An arginine on a β-strand stands out at this site: it is a long, positively charged side chain on a sheet whose neighboring surface is mostly greasy. A binder here has to answer that charge while also covering isoleucine, valine and methionine. The target is the LpdD-like chaperone-like domain-containing protein from Paenibacillaceae, possibly one domain of it, and the binder is an 89-residue minibinder. Every structure and every binding outcome on this page is computed, not measured, so whether any of these designs really binds is unknown.

Target sequence: MSSQKIDSKWSEAIRIRSIRMGVDVAFIVTGGKAHIGAAATAYWSEDGNVRVNALSLPGHREEELAAELATMASRSLRRTVAVVAGLHFEQPTKQDIEAIVAEARNKMKQVLNGESGTTE

Starting binder sequence: HSSDELQEELPEALAELIDALLEEFSDDDDDDDDDDDDDDDDDDDGTTTSRQRRAAVIAVLEQIFKVMVERYGLPWEPIQAELDRFRGG

Predicted structure:
Amino acid sequence: MSSQKIDSKWSEAIRIRSIRMGVDVAFIVTGGKAHIGAAATAYWSEDGNVRVNALSLPGHREEELAAELATMASRSLRRTVAVVAGLHFEQPTKQDIEAIVAEARNKMKQVLNGESGTTE
Amino acid sequence: HSSDELQEELPEALAELIDALLEEFSDDDDDDDDDDDDDDDDDDDGTTTSRQRRAAVIAVLEQIFKVMVERYGLPWEPIQAELDRFRGG
Repeated sequence: MSSQKIDSKWSEAIRIRSIRMGVDVAFIVTGGKAHIGAAATAYWSEDGNVRVNALSLPGHREEELAAELATMASRSLRRTVAVVAGLHFEQPTKQDIEAIVAEARNKMKQVLNGESGTTE
Repeated sequence: HSSDELQEELPEALAELIDALLEEFSDDDDDDDDDDDDDDDDDDDGTTTSRQRRAAVIAVLEQIFKVMVERYGLPWEPIQAELDRFRGG
């Protein structure tokens, strides 16, 4: 049902690593036989809107995921966020793709929420 | 103040990102001597050599750090120096 998040087979297969860029941050999202497939940088424009620049490398399809994760994190942190994504799994089904995206999103939420305690 | 810290932190972050990307996306399969027969099985599919994978690392880092220096008004030279070391050094 909607409330029970079952740990998927993708939970061990997808990793997020963070690298600070001063007050901003880059995330490296990997899974499977990881080759760089896409990158995205999300930032707050002078208009107060989040904008995203994305790059997709030939033969890869991770651009939409990279852009989504960067946008989510930039909105949450109010910072510029870069995401470099490399996810390669053999012949994923449509359901596998949905589960992979959901797991990546879930891990990003955990990273963003895990630091919400009071910091002095 | 904080802008001085960022000016030093970005080149350091770039160097760390280079290392992290190489670590996470390195070419593996160097451990065993596979037979050197003709295992270069693709020249039509896109990725062909590790040199092109390294160029991909450079391309994504250039895109990211051009955004960063532009938004903070920082000099590009330290960024270019790190990229040049990775590319040709």

The arginine is the target's Arg17. In the starting model, Glu23 and Glu24 of the binder's first helix form salt bridges with it. The same helix lays Leu10, Ala13, Leu17, Ala20 and Leu21 along the target's Met21, Ile19, Ile28 and Val84, and ends with Phe25 in a pocket lined by Ile28, Thr30, Ala34, His35, Ile36 and Gly86. The second helix adds Val57, Val60, Ile64, Phe65, Val67 and Met68, plus two polar contacts: Gln63 to the backbone of the target's Asn53, and Tyr72 to its Asp24. A long run of aspartates links the two helices. This design is the first template, and each variant below is compared with the template of the moment.

T47M is assessed first; the binder is predicted to perform like the template. Residue 47 sits in the loop just before the second helix, where the threonine only grazes the target's His60. The methionine has no lasting contact with the target. Elsewhere, Glu24 now also lies against Arg17 and Gln63 against Leu55. With so little contact to lose, a neutral result is unsurprising. The template is unchanged.

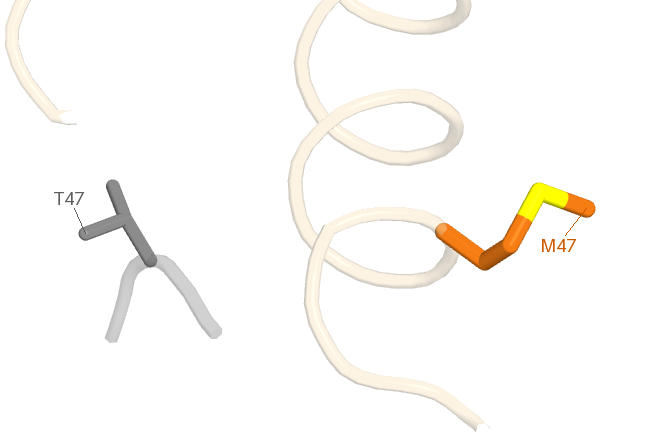
The T47M mutation in close-up, with the old side chain gray and the new one orange; no target residue is close enough to be drawn. Here and below, any dashes link polar atoms that lie close in one sampled model; the description keeps to bonds found in a majority of the models.

The D44P variant should, by prediction, bind the target as well as the template. Position 44 is near the end of the aspartate-rich loop, and neither the aspartate nor the proline touches the target. The mutation removes one negative charge from a stretch that has many, which probably matters little. The template stays as it is.

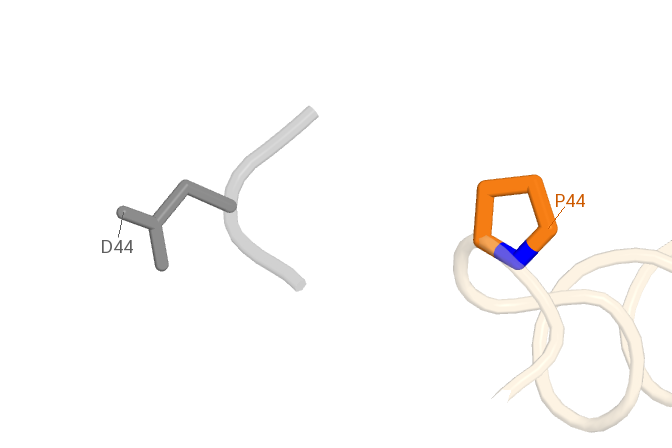
The D44P mutation in the loop, old side chain gray and new one orange, with no target residue close enough to be drawn.

The next variant combines V60W, Q63G and R71I, all on the second helix. Modelled in complex with the target, it is seemingly a much weaker binder than the template. Trp60 still rests on the target's Ala39, as the valine did, and Ile71 gains a contact with Tyr43, where the arginine only skimmed the surface. Gly63, however, loses the hydrogen bond to the backbone of Asn53, and Met68 no longer reaches Thr80. Glycine has no side chain to make that bond, which may be part of the cost, but the three mutations can't be separated here. None is kept.

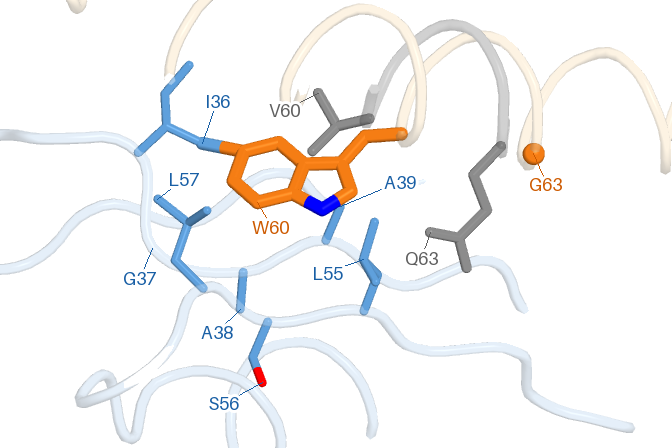
V60W and Q63G beside target residues Ile36, Gly37, Ala38, Ala39, Leu55, Ser56 and Leu57.

V57I, Q63H and F86W are assessed together; the binder is predicted to perform like the template. Ile57 covers the target's Ile36 just as the valine does. His63 keeps the hydrogen bond to the backbone of Asn53 and also lies against Asn53, Ala54 and Leu55. Residue 86, on the third helix, is away from the target before and after. The likely reason for the even result is that each new side chain resembles the old one in character: greasy for greasy, polar for polar, aromatic for aromatic. The template carries on unchanged.

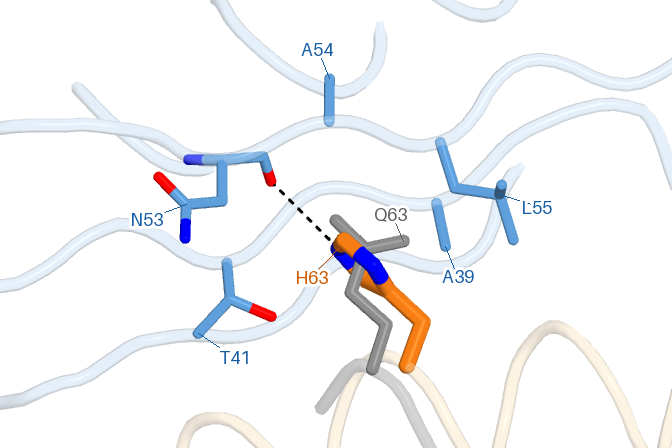
Q63H on the second helix, with target residues Ala39, Thr41, Asn53, Ala54 and Leu55.

The V57A variant should, by prediction, bind the target as well as the template. Val57 sits early in the second helix, against the target's Ile36, and the smaller alanine only skims that residue. Glu24 picks up an extra contact with Arg17. The valine's contact seems to be worth little on its own, perhaps because other greasy side chains, Phe25 among them, already cover Ile36. The template is not replaced.

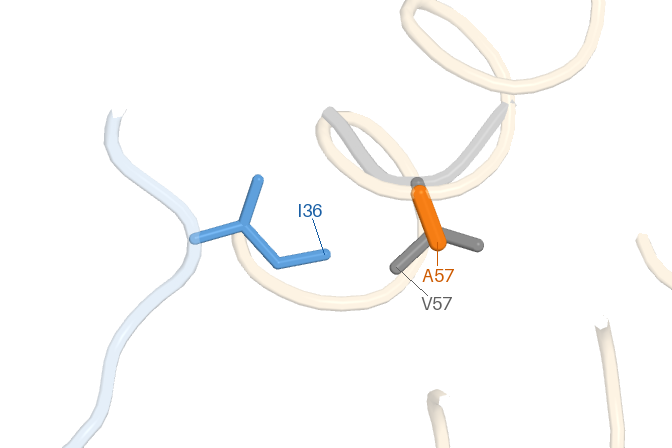
V57A next to the target's Ile36.

Next come E23I, F25L and F65L, two on the first helix and one on the second. Modelled in complex with the target, this variant is seemingly a far weaker binder than the template. In the template, Glu23 pairs with Arg17, Phe25 fills the pocket around Ile36, and Phe65 covers Met21. The model of the variant doesn't settle on a reliable pose, so the new contacts can't be read. Isoleucine can't offer Arg17 a negative charge, and leucine is smaller than phenylalanine and not aromatic; any of these could contribute, and the set doesn't say which. The template stands.

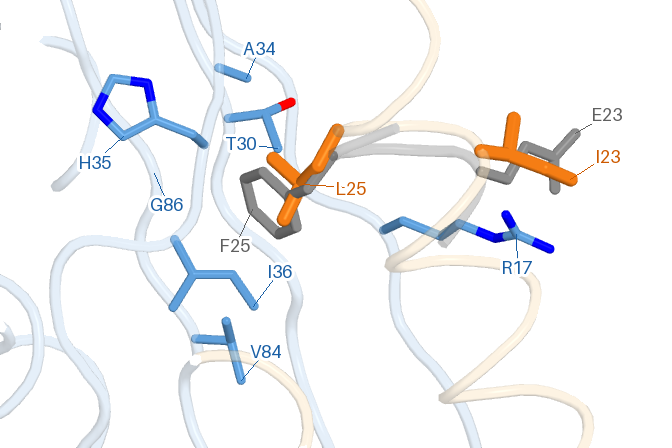
E23I and F25L, with target residues Arg17, Thr30, Ala34, His35, Ile36, Val84 and Gly86.

Y72I is assessed alone; the binder is predicted to underperform the template by a wide margin. Tyr72 lies near the end of the second helix and hydrogen-bonds to the target's Asp24. Ile72 leans on Thr80 instead. Several neighbors shift too: Leu10 and Ile64 leave Met21, and Met68 leaves Asp24, while Val60, Gln63 and Ile64 gain contacts elsewhere. The probable reason is polarity, since an isoleucine side chain can't hydrogen-bond to the aspartate. Tyr72 is retained.

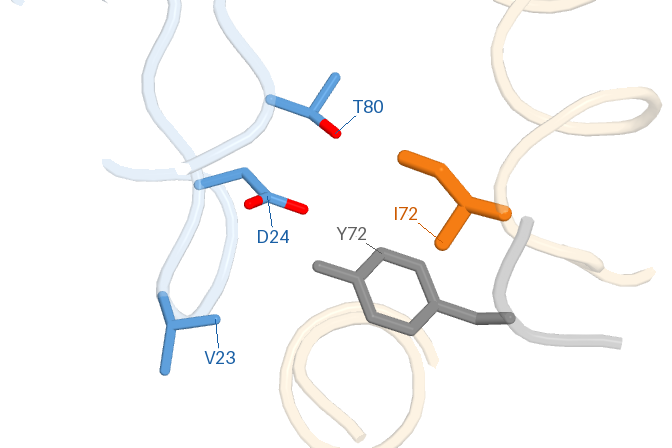
Y72I, with target residues Val23, Asp24 and Thr80.

The L21V variant should, by prediction, bind the target much less tightly than the template. Leu21 is in the middle of the first helix's greasy face, against the target's Ile28 and Val84. Valine touches the same two residues, but Ile64 on the other helix loses Met21, even as Phe25 and Val60 gain contacts. Valine is smaller than leucine, so it may fill this spot less well, though the contact list alone doesn't account for so large a drop. Leu21 remains in the template.

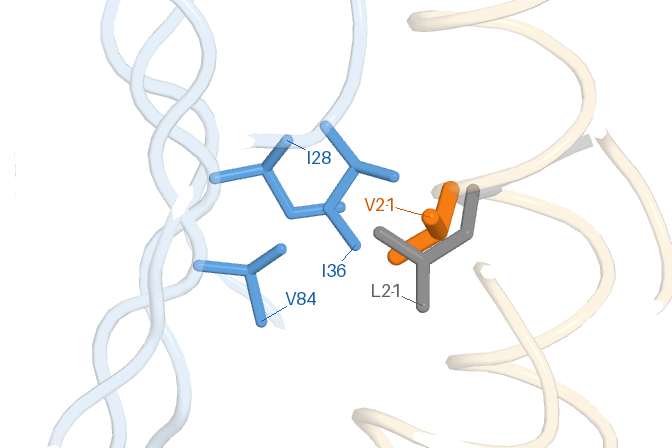
L21V, with target residues Ile28, Ile36 and Val84.

L14V, D44P and T47M are combined in one variant. Modelled in complex with the target, it is seemingly a stronger binder than the template. None of the three residues has a lasting contact with the target, before or after. Around them, Glu24 leans on Arg17, Gln63 on Leu55, and Ala56 replaces Val57 against Ile36. D44P and T47M each look neutral alone, so the gain may come from L14V or from the combination; L14V is not tested by itself, and the contacts don't settle it. All three mutations are carried forward, and this variant becomes the template.

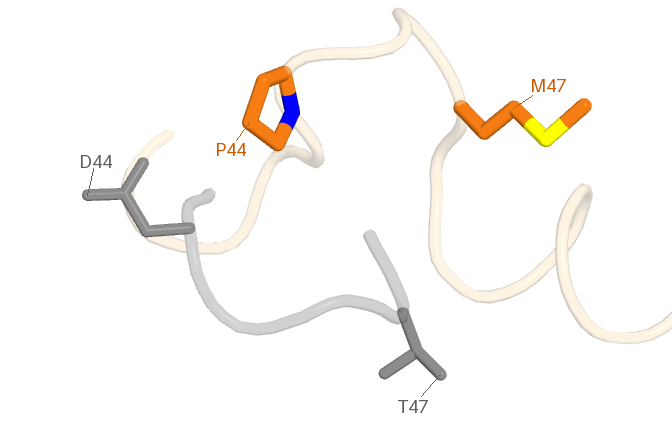
T47M and D44P in the loop region, with no target residue close enough to be drawn.

E23Y, F65W and M68S are assessed together; the binder is predicted to underperform the new template by a wide margin. Tyr23 only brushes Arg17, where the glutamate had a salt bridge. Trp65 still covers Met21, but Ser68 barely meets Met21 and Asp24 and loses Thr80. Leu10 and Leu17 also come away from Met21. Losing a negative charge opposite an arginine and a greasy side chain over a methionine are both plausible costs, and their shares can't be told apart. The template is kept.

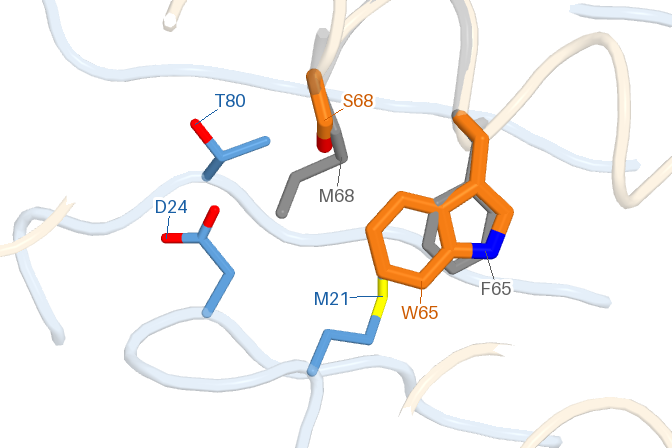
F65W and M68S, with target residues Met21, Asp24 and Thr80.

The variant with E8R, D39N and A56L should, by prediction, bind the target as well as the template. Residues 8 and 39 don't touch the target in either version. Leu56, on the second helix, keeps the alanine's contact with Ile36 and adds Leu57, while Gln63 lets go of Leu55. The larger greasy side chain is evidently tolerated, perhaps because its surroundings are greasy too. The template doesn't change.

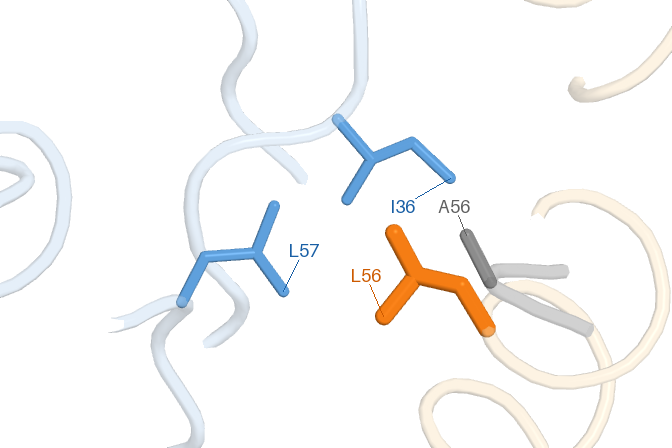
A56L, with target residues Ile36 and Leu57.

A13G, A20V and L21F all fall on the first helix. Modelled in complex with the target, the variant is seemingly a far weaker binder than the template. In the template, Ala13 touches Met21, Ala20 touches Ile19, and Leu21 covers Ile28 and Val84. No dependable pose emerges for the variant, so its contacts are unknown. All three mutations change side-chain size on a closely packed face, which may be the trouble, but no single one can be blamed. The template remains.

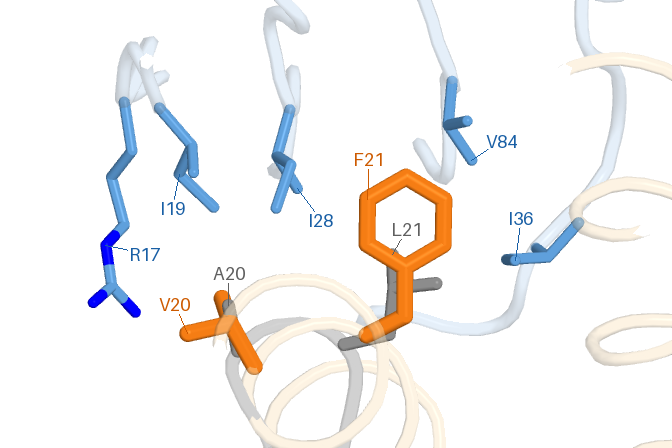
A20V and L21F, with target residues Arg17, Ile19, Ile28, Ile36 and Val84.

E9M, A56V and R71Y are assessed together; the binder is predicted to perform like the template. Met9 rests on the target's Gly22, which the glutamate only grazed. Val56 holds Ile36 and adds Leu57. Tyr71 gives up the arginine's contact with Tyr43 and its hydrogen bond to the backbone of Trp44, and now just skims that area. Gains and losses may offset each other, so this doesn't show that Arg71 is idle. The set is not adopted.

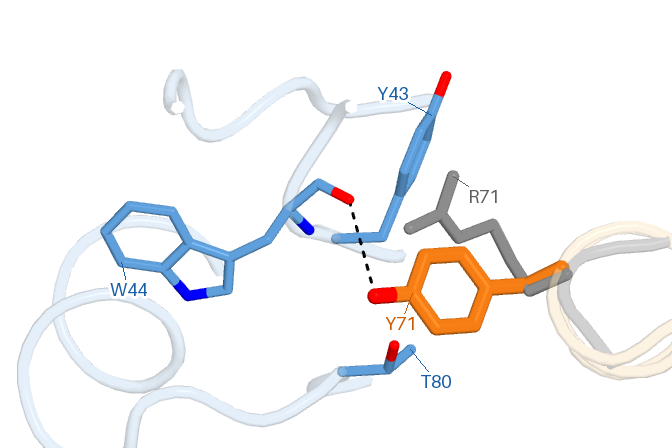
R71Y, with target residues Tyr43, Trp44 and Thr80.

The G46E variant should, by prediction, bind the target as well as the template. Residue 46 is at the end of the aspartate run and is clear of the target as either glycine or glutamate. One more negative charge in an already acidic loop probably changes little. The template stays put.

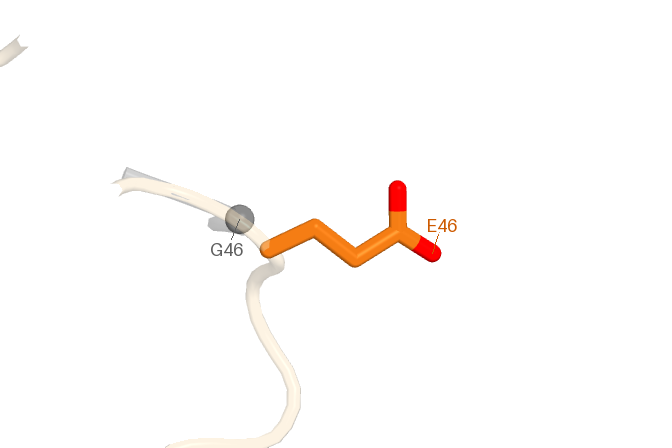
G46E in the loop, with no target residue close enough to be drawn.

P11T changes one residue near the start of the first helix. Modelled in complex with the target, the variant is seemingly a stronger binder than the template. Neither proline nor threonine touches the target, and no neighboring contact changes, so the contacts don't explain the gain. As a single mutation, though, it earns the credit itself. Thr11 joins the template.

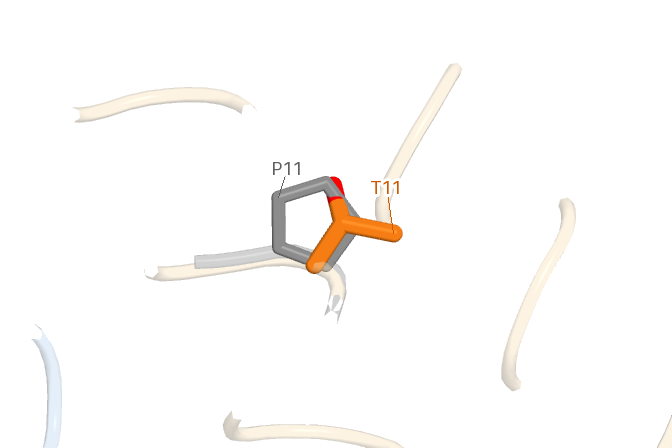
P11T on the first helix, with no target residue close enough to be drawn.

L10K, F25H and I64V are assessed together; the binder is predicted to underperform the template by a wide margin. In the template, Leu10 and Ile64 cover Met21, Ile64 also reaches Ala82, and Phe25 fills its pocket around Ile36. The variant's pose is too uncertain for its contacts to be read. Lysine brings a positive charge and histidine more polarity to greasy surroundings, which likely hurts, but the three effects can't be separated. The template is unaltered.

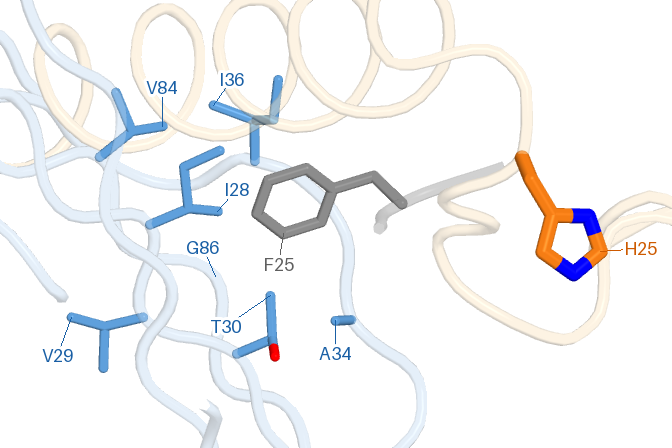
F25H, with target residues Ile28, Val29, Thr30, Ala34, Ile36, Val84 and Gly86.

The I64M variant should, by prediction, bind the target much less tightly than the template. Met64 keeps Met21 and Ala82 and even adds Thr80, yet the whole binder shifts on the target. Glu9 leaves Gly22, Glu24 stops lying against Arg17, and Ala56 leaves Ile36, while Val14, Glu16 and Arg53 find new contacts. The longer methionine may not fit where isoleucine does. Ile64 stays in the template.

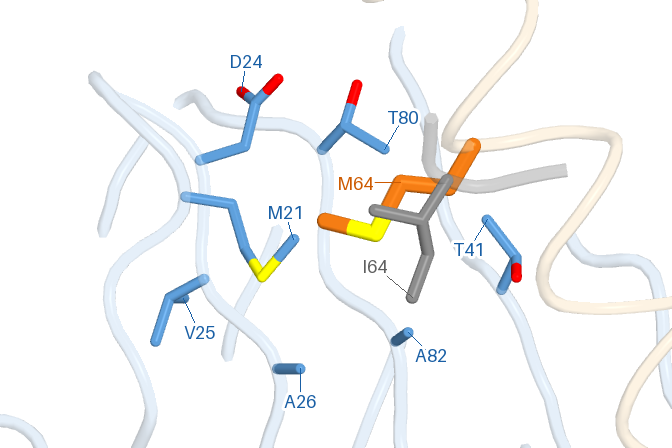
I64M, with target residues Met21, Asp24, Val25, Ala26, Thr41, Thr80 and Ala82.

Y72H returns to the tyrosine near the end of the second helix. Modelled in complex with the target, the variant is seemingly no different from the template as a binder. His72 keeps the hydrogen bond to Asp24. Together with the large predicted loss for Y72I, this suggests that a polar group able to reach the aspartate matters more here than the tyrosine itself. The template keeps Tyr72.

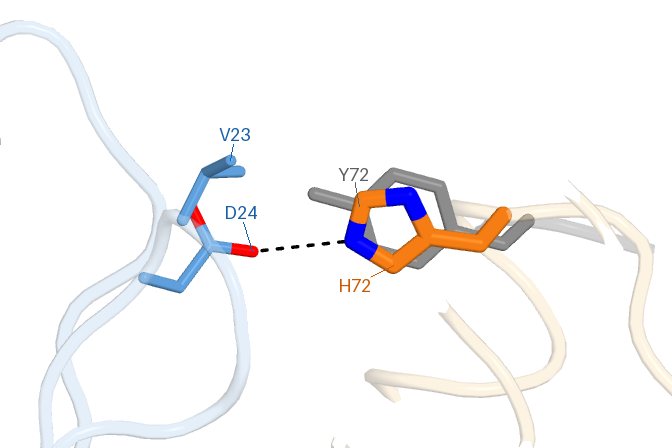
Y72H, with target residues Val23 and Asp24.

The best design overall is therefore the starting binder with P11T, L14V, D44P and T47M, and it is predicted to bind better than the start.

Final binder sequence: HSSDELQEELTEAVAELIDALLEEFSDDDDDDDDDDDDDDDDDPDGMTTSRQRRAAVIAVLEQIFKVMVERYGLPWEPIQAELDRFRGG

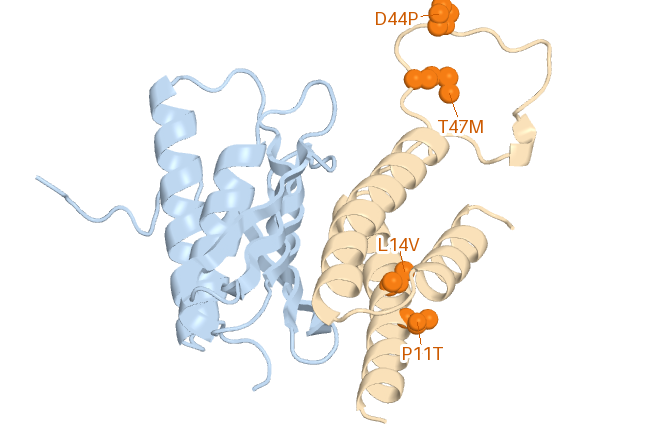
The whole final complex, with the target pale blue, the binder pale orange, and the side chains that differ from the start shown as orange spheres.

What this target wants, as far as the predictions go, is a two-helix face that is greasy in the middle and polar at selected points. The clearest evidence comes from single mutations. They favor leucine at 21, against Ile28 and Val84, and isoleucine at 64, against Met21 and Ala82; even close greasy substitutes are costly. At 72 they favor a side chain that can hydrogen-bond to Asp24, with tyrosine and histidine equally good and isoleucine poor.

Other positions are supported only by grouped mutations. The predictions favor keeping a negative charge at 23 for Arg17, phenylalanine at 25 in the pocket around Ile36, and greasy side chains at 10 and 68 near Met21, since every set that disturbs them does much worse. Glu24, which pairs with Arg15 and Arg17 in the final model, is never mutated. At 63, glutamine or histidine looks safer than glycine, although the final model shows Gln63 resting on Leu55 and not bonded to Asn53.

The edge near Ile36 is more forgiving: alanine or isoleucine at 57, and leucine or valine at 56, appear in variants that hold level. What to avoid is a greasy residue facing Asp24, the loss of charge facing Arg17, and resizing the tightly packed core of the first helix. Finally, residues that never touch the target are still worth testing, as P11T shows, even when the contacts offer no reason for the predicted gain.